# A nanobody against a cold-shock protein

The target is a cold-shock protein from Rhodobacterales, or possibly one domain of it, from a family known for binding single-stranded nucleic acids. The site lies mainly on its beta strands, where exposed aromatic rings are bordered by charged side chains.

Target sequence: MANGTVKWFNATKGFGFIQPEHGSKDIFLHISAVERAGISRIDDGQKVTFDVETGRDGRESATNLALA

Starting nanobody: EVQLVESGGGLVQPGGSLRLSCAASGRTSSIDIMAWYRQAPGKGRELVAGIFPFVGPYYADSVKGRFTISRDNAKNTLYLQMNSLRPEDTAVYYCAADEIYRSSGSYSPDDEDDYWGQGTLVTVSS

Modelled complex:
């Protein structure tokens, strides 16, 4: 489980990025993770907790999202 | 640079089907997202269905169970199978592609580093 802040989220396109508290790379956030968490609206600057899924190329995505 | 060309739109009766295609060409190896959006007259553009990193196909609630998105990576072509069409599905459908991880490694909010097709009109009317 990691902590971070929503850097930005584009609700029209259905994605954005989280700035993690620890680490240097932005974490991909998809609208499906927001919906699965039962969150109706997520705004820039929202503090969150999440698990990290890492892809083959070292890119990271948020799962198990919750408001902090 | 990426070019997107949509095809497959047309006039169809309610309950009918259409299949949209979006052929991508150019420097396609850096595309991370491909999705279909639509814009009805007098309304804003909305996400219909997309293929995103880390996620299986995503569908807006208004089209779940009726539309199916697929991608042929060998041909760099995105498809949208639209079944059980309704008059409220009438819109210009746009294919879009986004490069998320290009250049500096940090993604700026709402900048226009995406690519869009010209749109293909779908009219559902009796």
């Amino acid at each position: 489980m990691a902590n971070g802040t929503v850097k930005w989220f584009n609700a029209t396109k259905g994605f954005g990025f989280i700035q993690p508290e620890h680490g240097s790379k932005d974490i991909f956030l998809h609208i499906s993770a927001v919906e699965r968490a039962g969150i109706s609206r997520i705004d820039d600057g929202q503090k969150v907790t999440f698990d990290v899924e890492t892809g083959r190329d070292g890119r990271e995505s948020a799962t198990n999202l919750a408001l902090a | 640079e990426v070019q997107l060309v949509e095809s497959g739109g047309g006039l169809v009766q309610p309950g009918g089907s259409l299949r949209l295609s979006c052929a991508a060409s150019g420097r396609t190896s850096s595309i991370d997202i491909m999705a279909w959006y639509r814009q009805a007259p007098g309304k804003g553009r909305e996400l219909v269905a997309g293929i995103f990193p880390f996620v299986g196909p995503y569908y807006a609630d208004s089209v779940k169970g009726r539309f199916t998105i697929s991608r042929d990576n060998a041909k760099n072509t995105l498809y949208l199978q639209m079944n059980s069409l309704r008059p409220e599905d009438t819109a210009v459908y746009y294919c879009a592609a986004d490069e998320i991880y290009r250049s500096s490694g940090s993604y700026s909010p709402d900048d226009e580093d995406d690519y869009w097709g010209q749109g293909t009109l779908v009219t559902v009317s009796s």

Numbering runs sequentially along each chain and follows no antibody scheme. All structures and binding effects here are computed, not measured. Each trial makes a substitution in the best design so far and is judged against it, and only improvements carry forward.

## CDR3 and CDR1

Q: What does S108G, in the binder's CDR3, do?

A: Computed binding goes down. The serine only grazes target W8, yet with glycine the model cannot place the binder reliably. The loop may become too flexible.

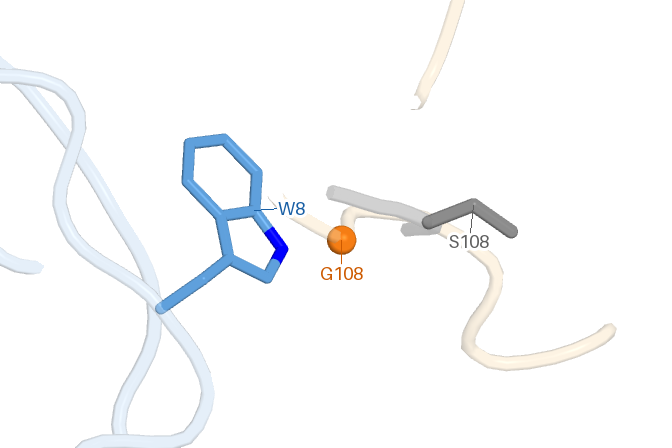
S108G beside target W8, with the old side chain gray, the new one orange and target residues blue. Dashes in these pictures mark polar contacts in a single prediction; some don't hold up in repeat predictions, and the text doesn't count them.

Q: How does S104G fare in the same loop?

A: It gives a poorer predicted binder. Neither residue keeps a steady hold on the target, so contacts do not explain the result.

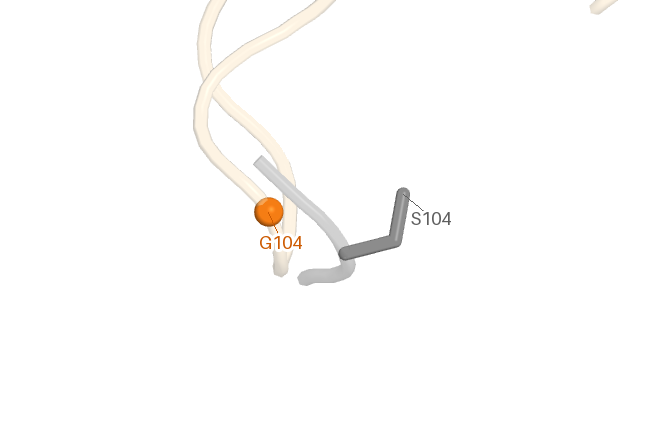
S104G, with no target residue near enough to draw.

Q: What if D32I makes an acidic CDR1 position hydrophobic?

A: This is expected to reduce affinity greatly. The aspartate forms a salt bridge with target R59. Isoleucine has no charge to offer that arginine, and the binding mode becomes uncertain.

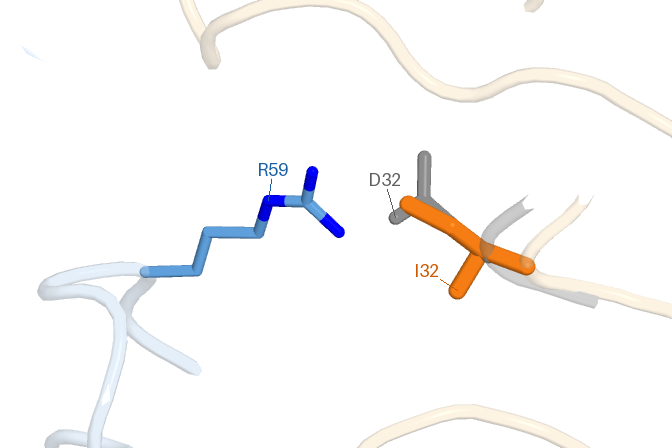
D32I beside target R59.

Q: And I100Q, which makes a hydrophobic CDR3 position polar?

A: Computed binding falls sharply. Isoleucine rests against target F15, F17 and F28, whereas glutamine yields no dependable arrangement. Burying an amide among these rings probably costs it water without supplying hydrogen-bond partners.

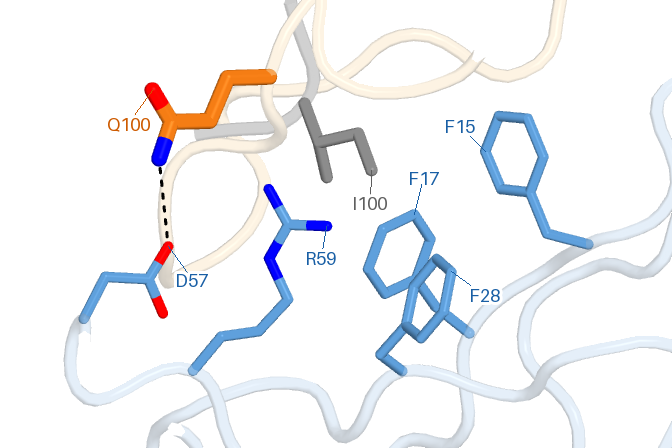
I100Q with target F15, F17, F28, D57 and R59.

Q: What happens when Y107F removes a hydroxyl from CDR3?

A: The variant is predicted to bind worse. The tyrosine lies against target F17 while its backbone hydrogen-bonds to target W8. Phenylalanine could in principle do both, so these contacts do not explain why its complex is poorly defined.

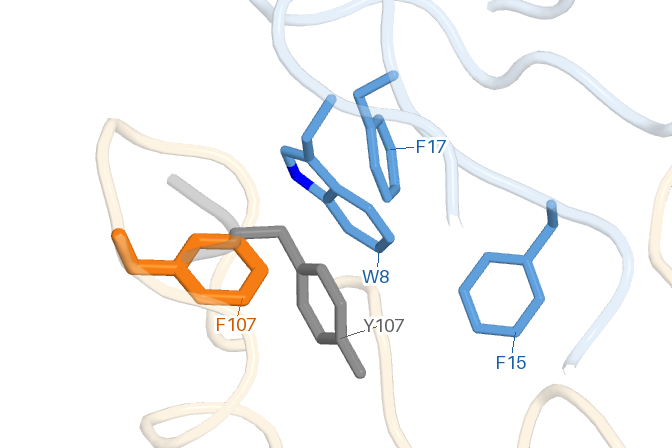
Y107F laid onto the earlier design's pose, with target W8, F15 and F17.

## CDR2 and CDR3 across the site

Q: What comes of Y58H in CDR2?

A: The design is less likely to bind, by the model. Tyrosine spans target H30, I31, S32 and E35, hydrogen-bonding to the glutamate. Histidine gives no convincing placement, perhaps because its shorter reach cannot cover this stretch.

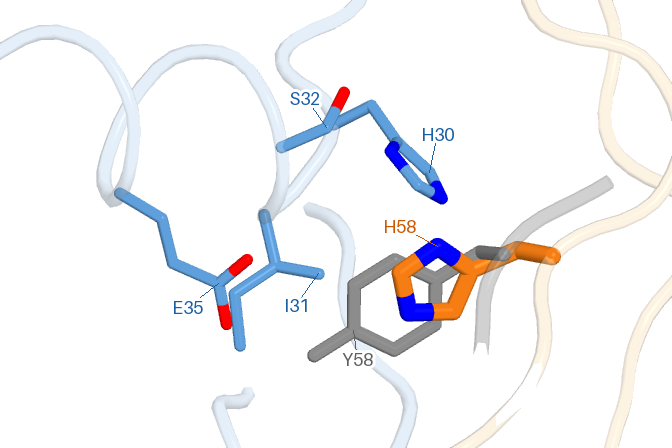
Y58H with target H30, I31, S32 and E35.

Q: Back in CDR3, how does S108T compare?

A: It is a poorer predicted binder. Threonine brushes target W8 as serine does, but binder Y58 loses its packing against target E35, and binder Y101 against target F17. Since glycine also falls short, serine may suit the loop's shape.

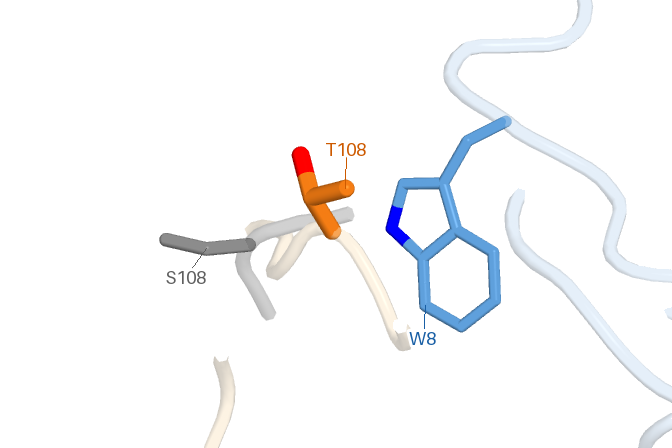
S108T beside target W8.

Q: What follows when D98F puts a ring near the start of CDR3?

A: Computed binding goes up, and F98 is kept. Aspartate touches target F15 and forms a salt bridge with target K13; phenylalanine packs against both. Binder I33 also reaches target F28, though binder S106 loses its hydrogen bond to target K7. Covering a ring and lysine's hydrocarbon stem seems worth more here than pairing charges.

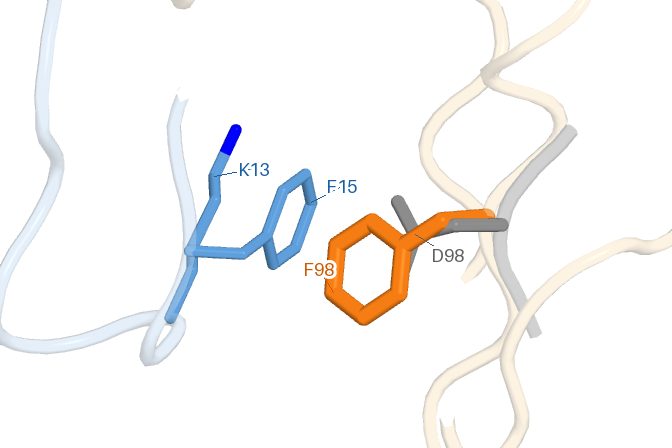
D98F with target K13 and F15.

Q: How does the added hydroxyl of F52Y play out in CDR2?

A: It is expected to reduce affinity. Phenylalanine contacts target F15 and H30; tyrosine keeps only H30, adding a hydrogen bond to it. Binder P53, F54 and V55 lose contact with target F28, E60 and H30, respectively, suggesting that the hydroxyl displaces the loop.

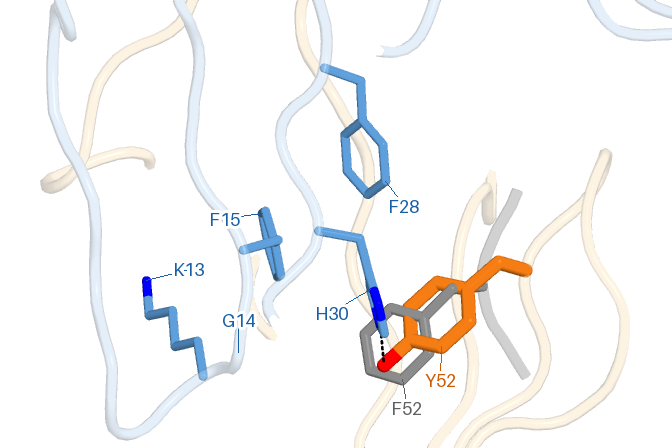
F52Y with target K13, G14, F15, F28 and H30.

Q: What about P109V in CDR3?

A: The variant is predicted to bind worse. Both residues sit against target W8, but binder P53 loses touch with target F28. Proline's rigidity may help orient the binder.

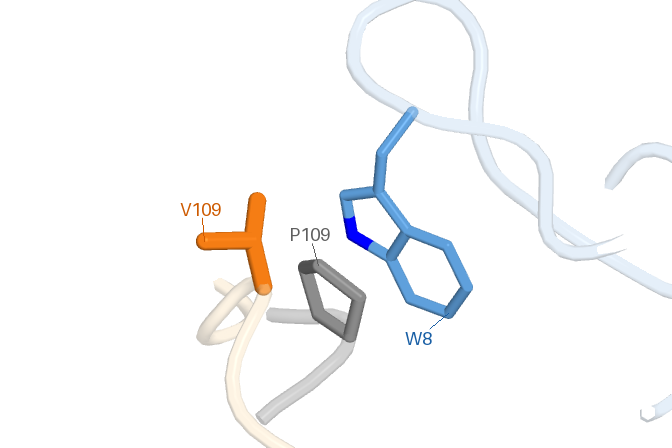
P109V beside target W8.

Q: What does F98E do, returning an acid to this CDR3 position?

A: Computed binding drops steeply. The ring that covers target K13 and F15 is gone, and no trustworthy complex emerges. This fits a preference for nonpolar bulk here.

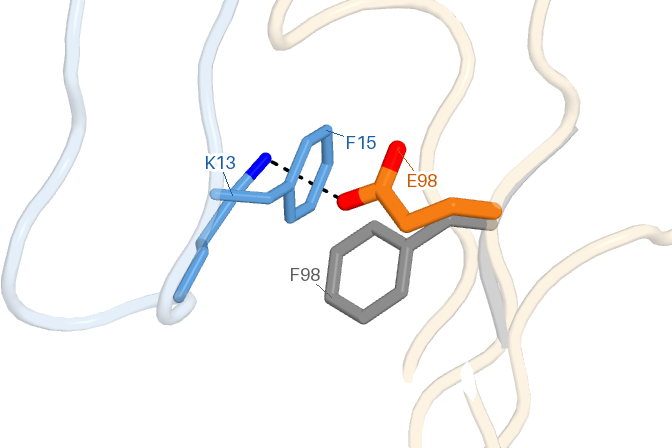
F98E with target K13 and F15.

Q: What happens when P57A replaces a CDR2 proline?

A: The result is a far better predicted binder, so A57 joins F98. Neither proline nor alanine makes lasting contact with the target. A freer backbone might let neighboring residues settle, but the contacts cannot confirm it.

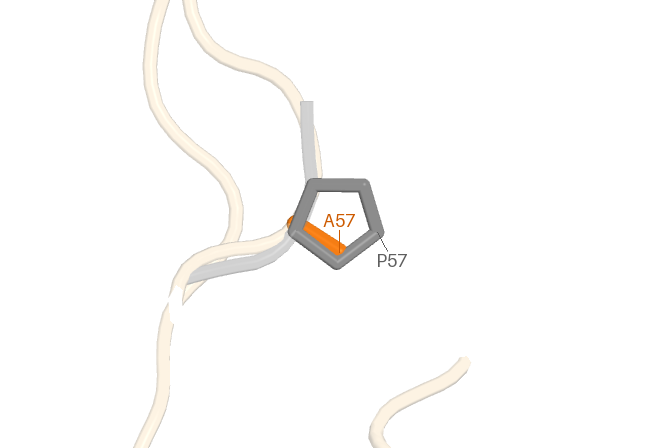
P57A, with no target residue near enough to draw.

Q: How does V55L fare nearby?

A: It is expected to reduce affinity substantially. Leucine meets target H30 as valine does, but binder Y58 no longer packs against target E35. The longer side chain may crowd this edge.

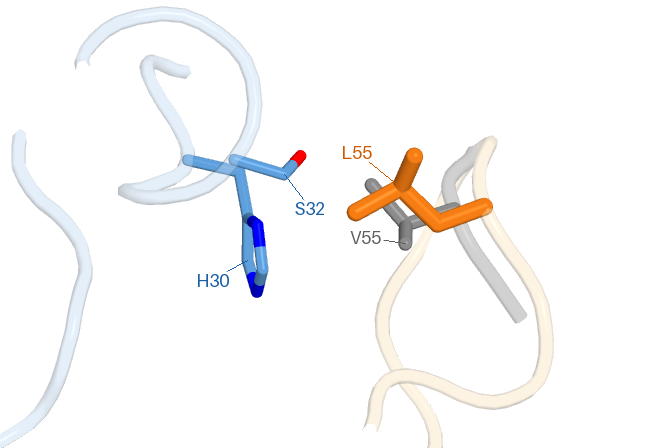
V55L with target H30 and S32.

## Around target K13, the aromatic patch and R59

Q: What does F98N, a neutral polar substitution in CDR3, do?

A: Computed binding goes down. Asparagine retains contact with target F15 but not K13. Binder I100 also loses target F15, and binder Y101 loses target F17, so the phenylalanine may support packing beyond its own.

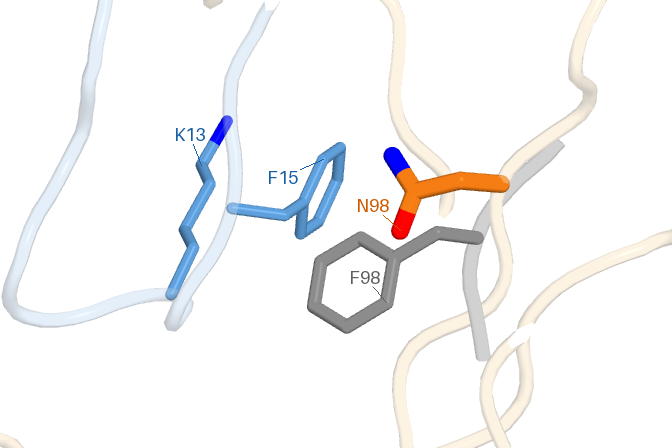
F98N with target K13 and F15.

Q: What if D114E lengthens an acid late in CDR3?

A: This is expected to enhance affinity, and E114 enters the best design so far. The salt bridge to target K13 persists, and binder E112 now pairs with that lysine too. The backbones of binder G105 and Y107 gain hydrogen bonds to target D26. The extra reach plausibly lets the loop seat better.

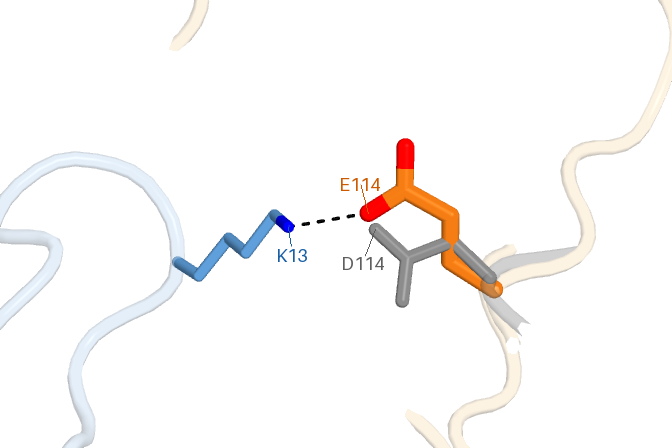
D114E beside target K13.

Q: What comes of trimming a CDR2 ring with F52A?

A: The design is less likely to bind, by the model. Alanine scarcely reaches target H30, where phenylalanine packs. Binder F54 and Y101 find new contacts, but binder P53, Y101 and E112 part from target F28, F17 and F15, respectively. With tyrosine also poorer, phenylalanine seems the closest fit.

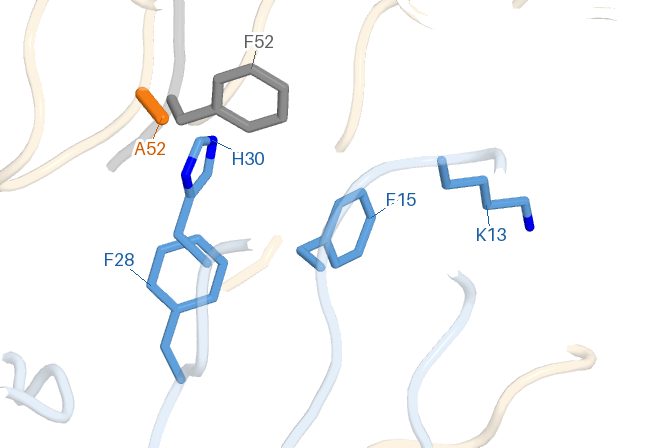
F52A with target K13, F15, F28 and H30.

Q: How does Y101M in CDR3 compare?

A: It is predicted to bind much worse. Tyrosine lies against target F17 and R59, while methionine merely skims the arginine. A flat ring probably suits both partners better than a flexible chain.

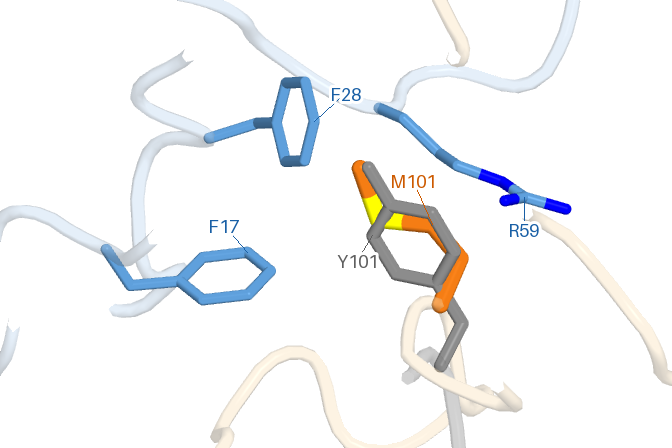
Y101M with target F17, F28 and R59.

Q: What does F98E do with A57 and E114 now in the binder?

A: It gives a poorer predicted binder. This time glutamate touches target K13 and F15, as phenylalanine does, and adds a salt bridge to the lysine. Yet binder I33 loses target F28, and binder E112 loses target F15. The charge pair apparently cannot replace the ring.

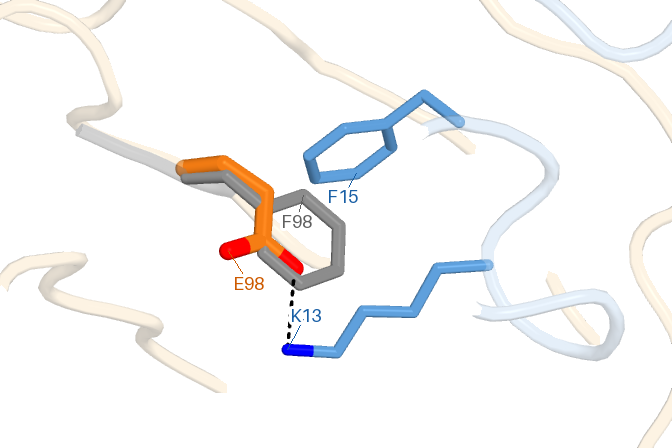
F98E with target K13 and F15.

Q: And Y101V, with its short, branched side chain?

A: Computed binding goes down a long way. Valine keeps tyrosine's contact with target R59 but misses F17, and new contacts from binder Y107 to target K7 and D26 do not compensate. As with methionine, hydrophobicity alone seems insufficient.

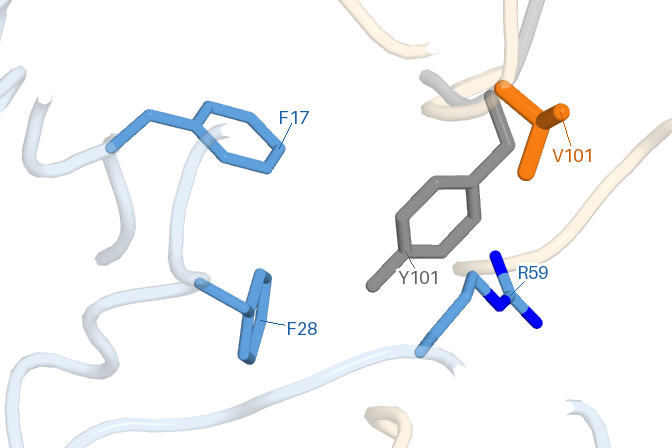
Y101V with target F17, F28 and R59.

## The whole interface

The best design overall carries P57A/D98F/D114E. It is a far better predicted binder than the start, with a confidently modelled interface.

Final sequence: EVQLVESGGGLVQPGGSLRLSCAASGRTSSIDIMAWYRQAPGKGRELVAGIFPFVGAYYADSVKGRFTISRDNAKNTLYLQMNSLRPEDTAVYYCAAFEIYRSSGSYSPDDEDEYWGQGTLVTVSS

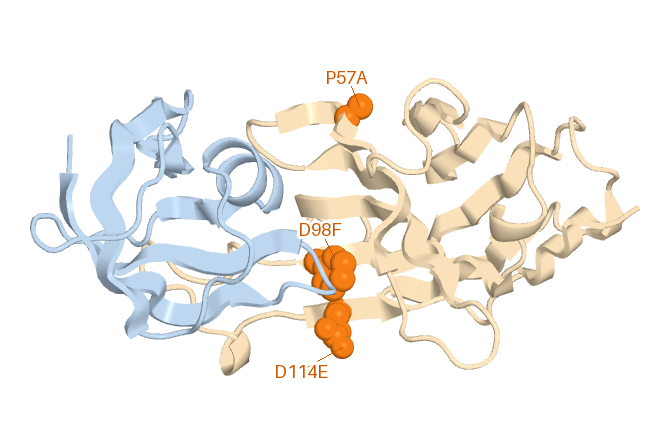
The final complex, with the target pale blue, the binder pale orange and the side chains that differ from the start as orange spheres.

The predictions favor nonpolar cover over the target's F15, F17 and F28, supplied by binder I100 and the rings of F98 and Y101. Binder I33, P53 and F54 add packing, though no trial tests them. Around target H30 and the adjoining helix, the preferred binder residues are F52, a compact V55 and the long, hydrogen-bonding Y58.

At the rim, the predictions favor acids: binder E114, joined by E112, at target K13, and aspartate over isoleucine at binder position 32. Loop shape appears to matter too, with alanine preferred at binder position 57, and S104, Y107, S108 and P109 best retained. They argue against polar residues at binder positions 98 and 100, extra bulk at 52 and 55, and removing the rings at 52 and 101.